Student: The target is the cell envelope integrity TolA C-terminal domain-containing protein from Photobacterium leiognathi: MTQYSGVYMRLLREEMGNLSAYLGSECSLNMHLSDKGLVERVEMQSQSKLCRVAFNAIWEIAFFPLPADKQDADKLRDVKLLVSPQ

The starting nanobody, numbered sequentially like the target, is: EVQLVESGGGLVQAGDSLRLSCTASGRIFSGNVVAWFRQAPGKEREFVSVISTNGGIADYADSVRGRFSISADSAKNTVYLQMNSLKPEDTAVYYCAVPDPSGSTISIYSAENYHWGQGTQVTVSS

Structure prediction before any mutation:
């Protein structure tokens, strides 16, 4: 489970680009994926500029990879993402 | 600004096929997710189909599954809805849509927080 969270954060970070303007900020998002990894729903947990950037990036990515094992994939369909630029 | 243009609607008979097109222009906030909704007279807009244009992953409402097929041509910024075995109950204005960047919660199956095209009328006579 956690290794796929790292993959999702890497994809998100690549889409968001340079976050130096947001050092020290945090954003939490809930993301739901279909059984094929399609982004079905995204909820921002705060209204910060960082969260807006992250929210938009998720919809630009549009789908996230799931492991081939269905039981592992089902565990990863409800995802909490924490964006905390260092 | 996003501009979505649907085309391909018309009047057909039950059992016929139609192919709708949706072409996107301008900067779109989440151009890799495109949905079709439809609205029959007196009803709310309802989900029809969705695709991730970069991954080709699609989903369908149960009422159209097996009859409609969604596809994308990323080189043309165009998404298609192939509608086969049309029924009078498919009569509606069909809208293509993309997630609205100003929303705080978006679900692809709900009509809330989408940017919409102008719509194209599909009428299926018996």
């Amino acid at each position: 489970m956690t290794q796929y969270s790292g993959v999702y954060m890497r994809l998100l970070r690549e889409e968001m680009g340079n976050l130096s303007a947001y050092l020290g900020s945090e954003c939490s998002l809930n993301m739901h994926l279909s059984d094929k990894g399609l982004v079905e729903r995204v909820e921002m947990q705060s209204q910060s500029k960082l969260c807006r950037v992250a929210f938009n990036a998720i919809w630009e990515i549009a789908f996230f990879p799931l492991p081939a094992d269905k039981q592992d994939a089902d565990k990863l369909r409800d995802v909490k993402l924490l964006v905390s630029p260092q | 600004e996003v501009q979505l243009v649907e085309s391909g609607g018309g009047l057909v008979q039950a059992g016929d096929s139609l192919r709708l097109s949706c072409t996107a222009s301008g900067r779109i906030f989440s151009g890799n997710v495109v949905a079709w909704f439809r609205q029959a007279p007196g009803k709310e807009r309802e989900f029809v189909s969705v695709i991730s244009t970069n991954g080709g992953i699609a989903d369908y409402a149960d009422s159209v599954r097996g009859r409609f097929s969604i596809s994308a041509d990323s080189a043309k910024n165009t998404v298609y809805l192939q509608m086969n075995s049309l029924k009078p109950e498919d009569t509606a204005v069909y809208y293509c849509a993309v997630p609205d960047p100003s929303g705080s919660t978006i679900s692809i199956y709900s009509a809330e927080n989408y940017h919409w095209g102008q719509g194209t009328q599909v009428t299926v006579s018996s």

Tutor: Every structure and binding effect here is computed by a prediction model, not measured.

Student: What does T to L at nanobody position 105, in CDR3, do?

Tutor: Predicted binding is essentially unchanged. Threonine rests against target E43, and leucine also reaches R41, to no apparent benefit. T105 stays.

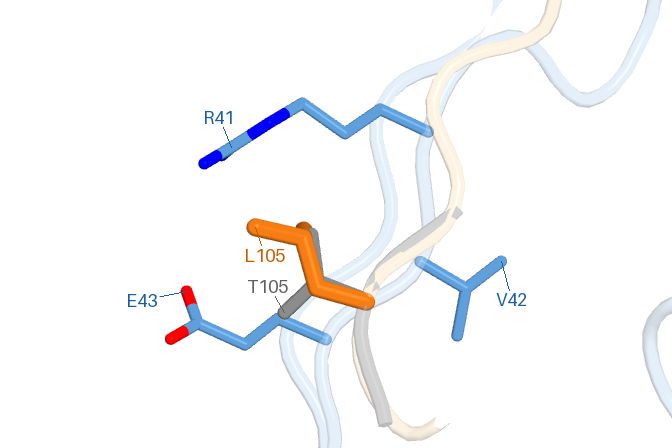
T to L at 105, with the old side chain gray, the new orange, and target R41, V42 and E43 blue. Each close-up shows one of several predicted models, with close polar atoms joined by dashes; the text goes by what most predictions agree on, which may be fewer bonds.

Student: And D to W at 100, T to S at 105 and Y to L at 109 together?

Tutor: This mutant is predicted to bind far more weakly. In the parent sequence, D100 grazes target F55, T105 touches E43, and Y109 hydrogen-bonds to E40. The mutant has no reliable placement, so no single mutation can be blamed.

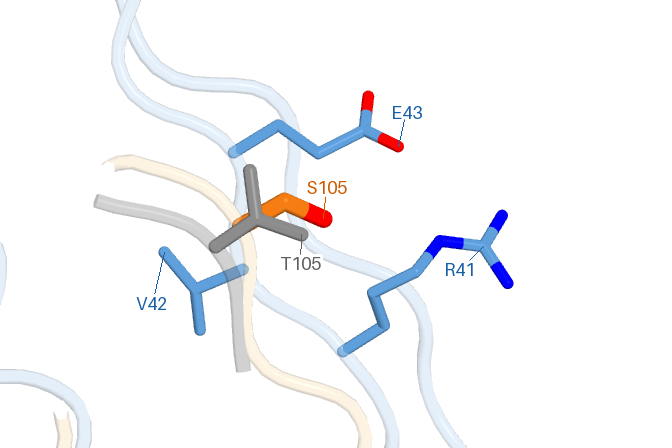
T to S at 105, beside target R41, V42 and E43.

Student: What about G to A at 103?

Tutor: The modelled interface improves, and this becomes the parent sequence. The backbone hydrogen-bonds to target R52 either way, so contacts don't explain the gain. Replacing flexible glycine may steady CDR3.

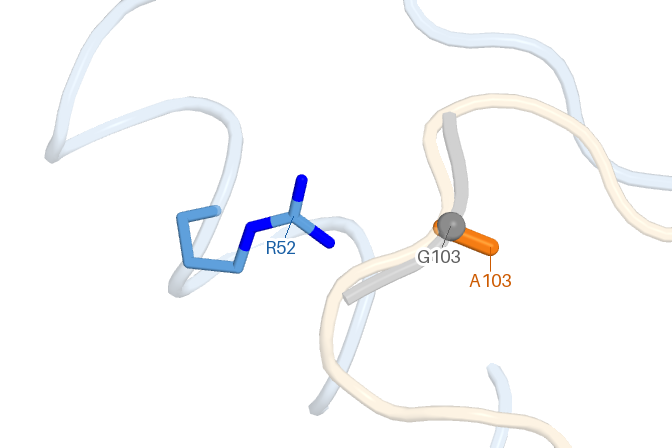
G to A at 103, near target R52.

Student: Suppose we combine N to R at 54, P to R at 99 and A to E at 103?

Tutor: The predicted effect is strongly negative. Beforehand, N54 in CDR2 hydrogen-bonds to the backbone of target I61, P99 lies against W59, and A103 bonds to R52. With three new charges, no dependable complex emerges, and their effects can't be separated.

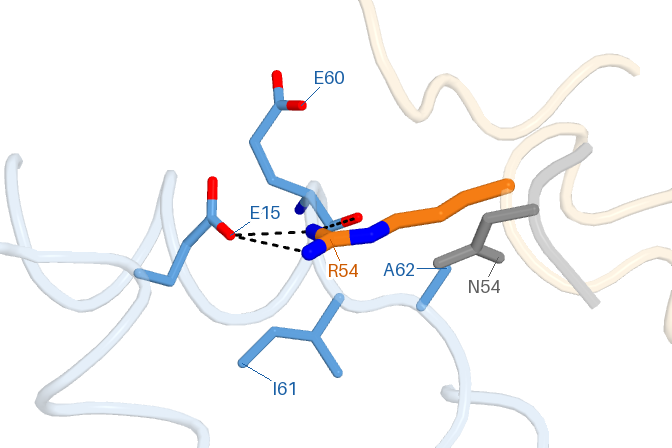
N to R at 54, with target E15, E60, I61 and A62.

Student: How does P to I at 101 fare?

Tutor: It is predicted to stabilize the complex, and is carried forward. Isoleucine keeps the backbone hydrogen bond to target R52 and adds packing against N56 and W59. Covering that helix's tryptophan with a hydrophobic side chain plausibly helps.

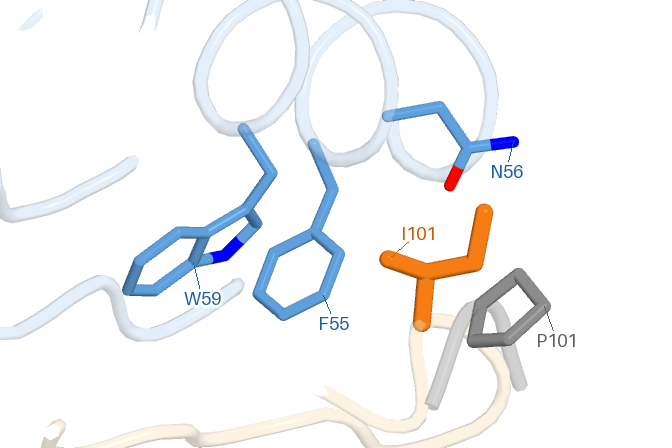
P to I at 101, with target F55, N56 and W59.

Student: And I to R at 108?

Tutor: That is predicted to impair binding severely. Isoleucine nestles against target L38, E40 and W59 while its backbone pairs with E40. The mutant has no credible pose, probably because a long, charged side chain fits this largely hydrophobic spot poorly.

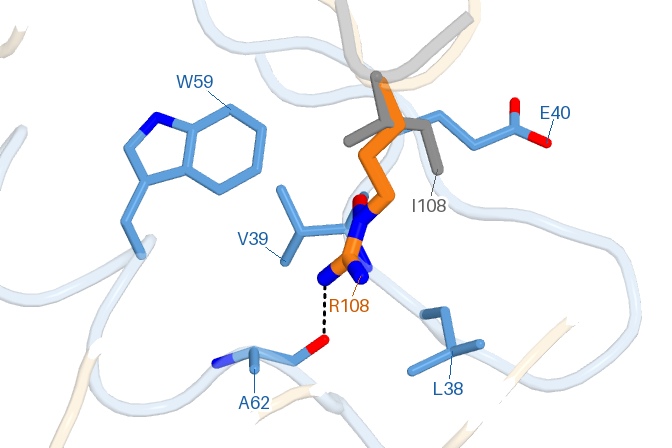
I to R at 108, with target L38, V39, E40, W59 and A62.

Student: What happens with S to D at 104?

Tutor: The modelled interface is no better or worse, so serine stays. Both residues hydrogen-bond to target Q47 and the M44 backbone. Aspartate adds packing on M44 and a salt bridge to R52, but the cost of shedding water may cancel the benefit.

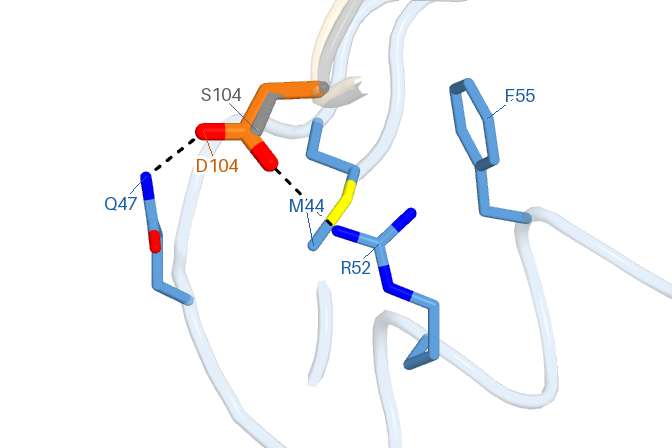
S to D at 104, with target M44, Q47, R52 and F55.

Student: And S to K at 107?

Tutor: The mutant is predicted to bind more weakly. Both side chains lie against target R41, but lysine brings a positive charge, so repulsion is a likely cause.

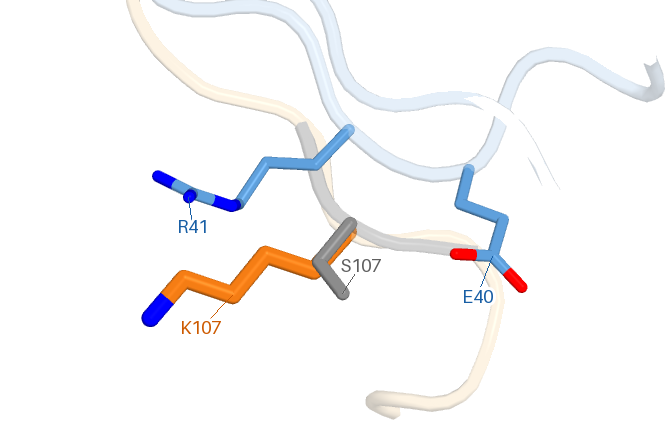
S to K at 107, beside target E40 and R41.

Student: What about P to V at 99?

Tutor: The modelled interface deteriorates sharply. Proline touches target W59, whereas valine makes no lasting contact, and a new hydrogen bond from nanobody N32 to target E60 doesn't compensate. The proline ring may also shape CDR3.

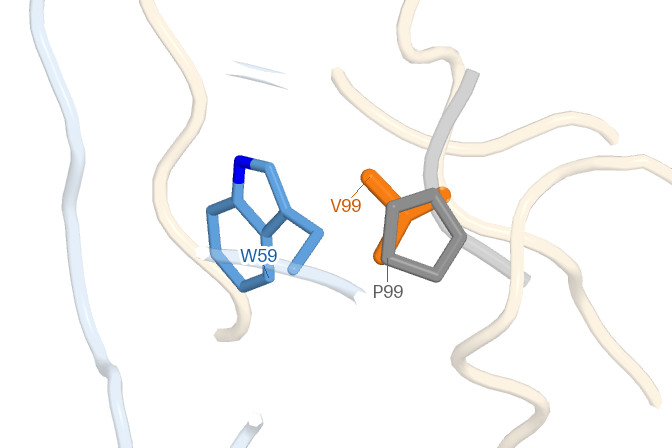
P to V at 99, near target W59.

Student: Take I to T at 28, S to A at 104 and I to V at 106 together.

Tutor: The predicted effect is negative. Position 28, in CDR1, has no persistent contact either way. A104 keeps the backbone bond to target M44 but loses the hydrogen bond to Q47, while V106 retains isoleucine's contacts with V42, F55 and W59. The lost bond could matter, but this mutant doesn't isolate it.

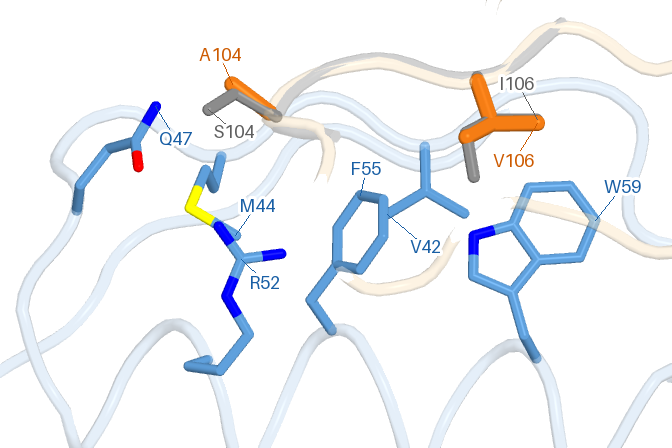
I to V at 106 and S to A at 104, with target V42, M44, Q47, R52, F55 and W59.

Student: How about I to L at 108?

Tutor: It is predicted to destabilize the complex greatly. Leucine keeps isoleucine's contacts and adds target V39, though nanobody P99 loses W59. The contacts hardly explain so large a drop. Perhaps isoleucine's branching next to the backbone suits both this niche and the strand pairing.

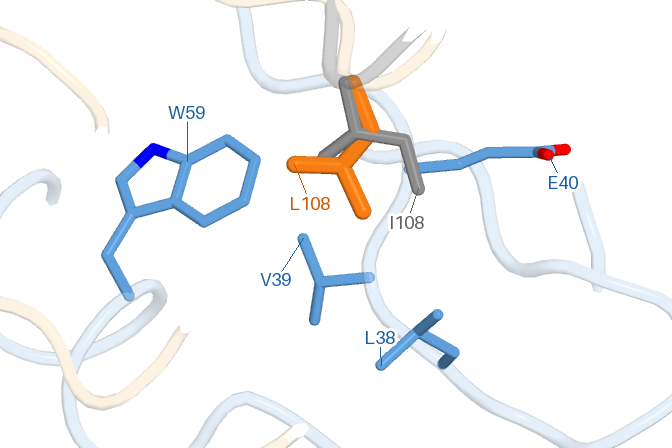
I to L at 108, with target L38, V39, E40 and W59.

Student: And I to S at 108?

Tutor: Binding is predicted to be much weaker. Serine still pairs with target E40 and hydrogen-bonds to the V39 backbone, but gives up L38 and W59. Nanobody I101 also loses W59, and Y109 its hydrogen bond to E40. New polar contacts elsewhere, including a salt bridge from nanobody D59 to target K36, apparently can't replace isoleucine's fit.

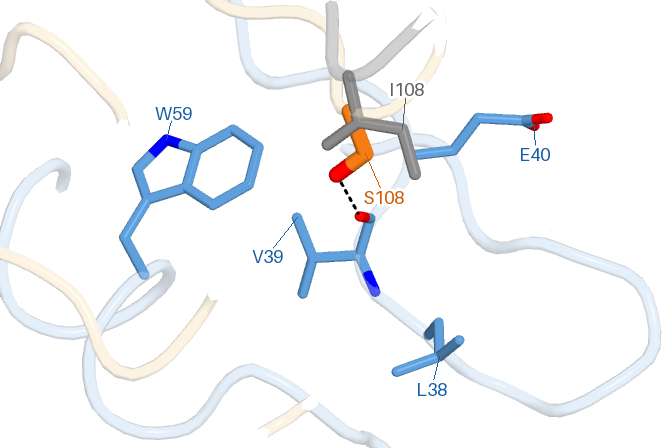
I to S at 108, with target L38, V39, E40 and W59.

Student: What of S to A at 52, A to Q at 103 and S to D at 107 together?

Tutor: They are predicted to improve binding, giving a new parent sequence. In CDR2, A52 packs against target A62, which serine only brushed. Q103 keeps the backbone bond to target R52, and D107 turns simple contact with R41 into a salt bridge. Nanobody N54 gains target F63, while P99 loses W59 and I101 loses N56. Charge pairing at 107 fits the lysine result, but no mutation can be credited alone.

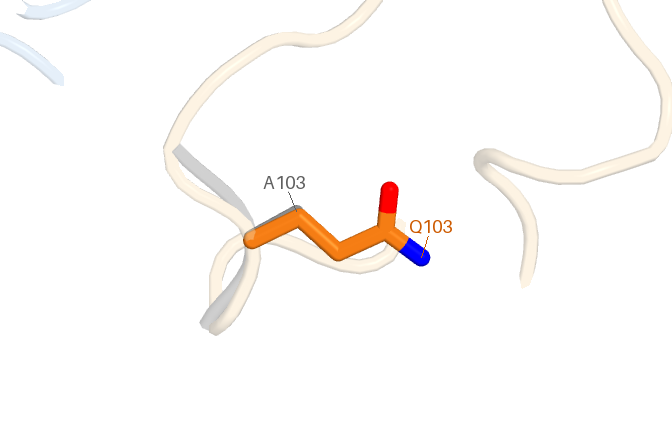
A to Q at 103, with no target residue close enough to draw.

Student: And N to R at 54 on its own?

Tutor: The predicted effect is neutral, so N54 stays. Arginine trades contacts with target I61 and F63 for salt bridges to E15 and E60 and a hydrogen bond to the E60 backbone. Meanwhile nanobody N32 and I101 lose contacts with target W59, and V33 with A62. Gains and losses seem to balance.

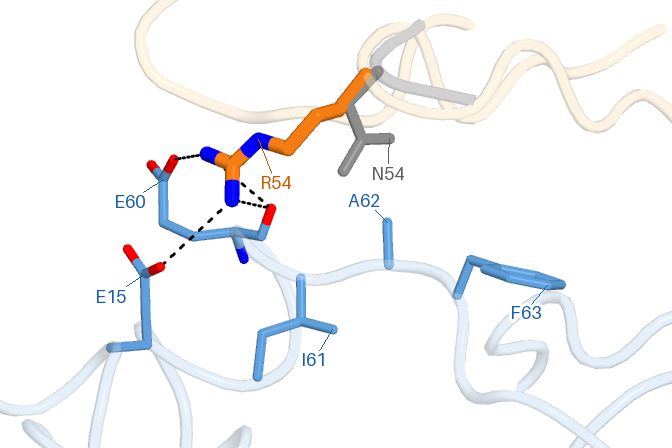
N to R at 54, with target E15, E60, I61, A62 and F63.

Student: What does I to V at 106 do alone?

Tutor: Predicted binding holds steady, and isoleucine stays. Valine preserves backbone pairing with target V42 and packing on F55 and W59, with small shifts elsewhere. This suggests it wasn't the main problem in the earlier triple mutant, although the parent sequence now differs.

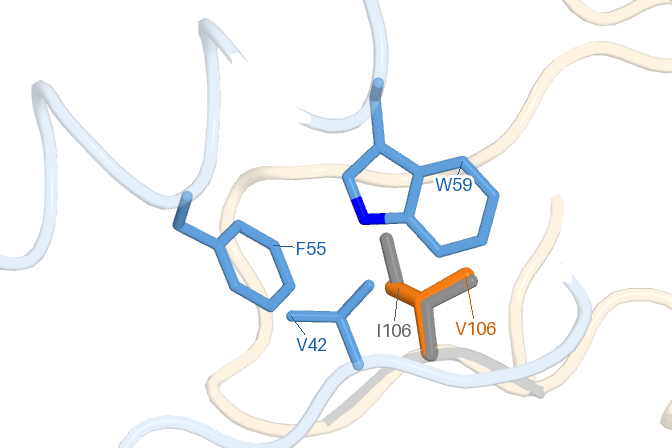
I to V at 106, with target V42, F55 and W59.

Student: And I to V at 57, in CDR2?

Tutor: The modelled interface is about as good, and I57 remains. Both residues touch target K36, L38 and F63, so the extra carbon looks dispensable.

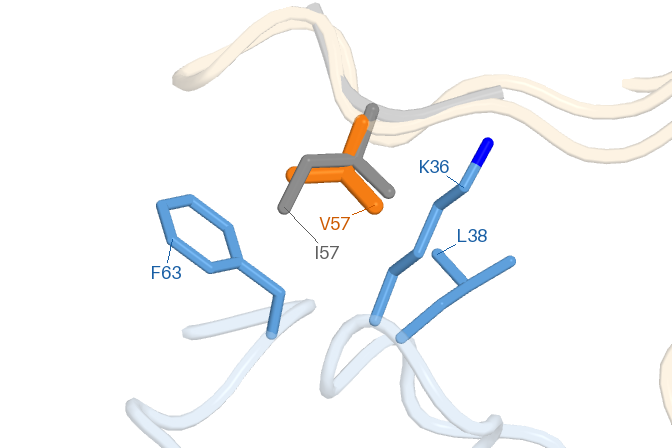
I to V at 57, with target K36, L38 and F63.

Student: What about Y to P at 109?

Tutor: It is predicted to impair binding heavily. Proline still touches target E40 but can't make tyrosine's hydrogen bond. Nanobody I108 loses target L38, N54 loses F63 and I57 loses K36, suggesting that proline also distorts the neighbouring backbone and shifts the binder.

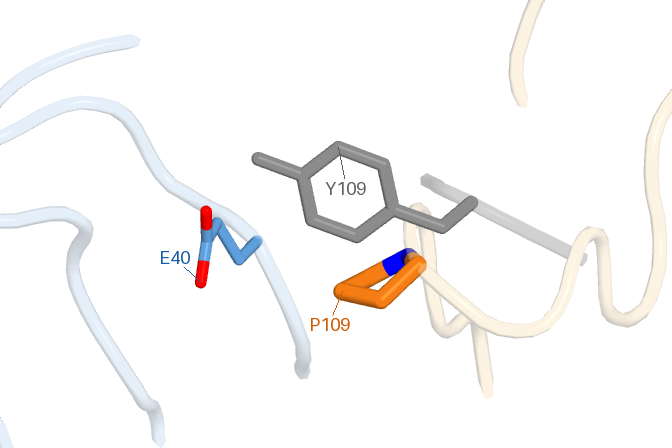
Y to P at 109, beside target E40.

Student: And S to F at 104?

Tutor: Predicted binding barely moves, so serine stays. Phenylalanine keeps the backbone bond and packing with target M44 and adds contact with Q47 and R52. As with aspartate, extra contacts here bring no evident gain.

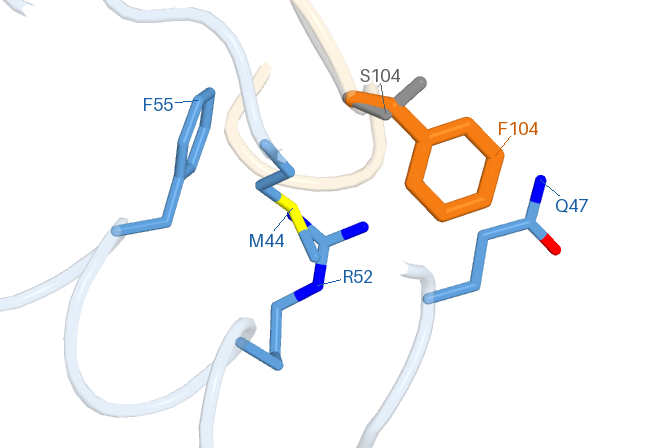
S to F at 104, with target M44, Q47, R52 and F55.

Student: Which design comes out best?

Tutor: The one carrying S to A at 52, P to I at 101, G to Q at 103 and S to D at 107. It is predicted to bind far more tightly than the start, with a confidently modelled interface: EVQLVESGGGLVQAGDSLRLSCTASGRIFSGNVVAWFRQAPGKEREFVSVIATNGGIADYADSVRGRFSISADSAKNTVYLQMNSLKPEDTAVYYCAVPDISQSTIDIYSAENYHWGQGTQVTVSS

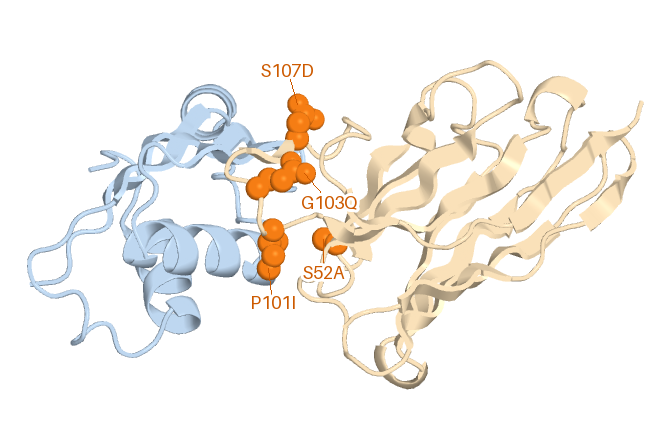
The final complex, target pale blue and nanobody pale orange, with side chains that differ from the start as orange spheres.

Student: So what does this target want from a binder?

Tutor: The predictions favor a CDR3 running along the target's strand, with the backbones of 104, 106 and 108 bonded to M44, V42 and E40. They favor hydrophobic cover for target W59: isoleucine at 101, isoleucine or valine at 106, and specifically isoleucine at 108. They also prefer proline at 99, tyrosine at 109 facing target E40, and alanine or glutamine over glycine at 103. Aspartate at 107 opposite target R41 and alanine at 52 against A62 look suitable, though they appear only together.

Positions 54, 57, 104 and 105 tolerate the single mutations tried. The changes to avoid are positive charge at 107, valine at 99, proline at 109, and leucine, serine or arginine at 108.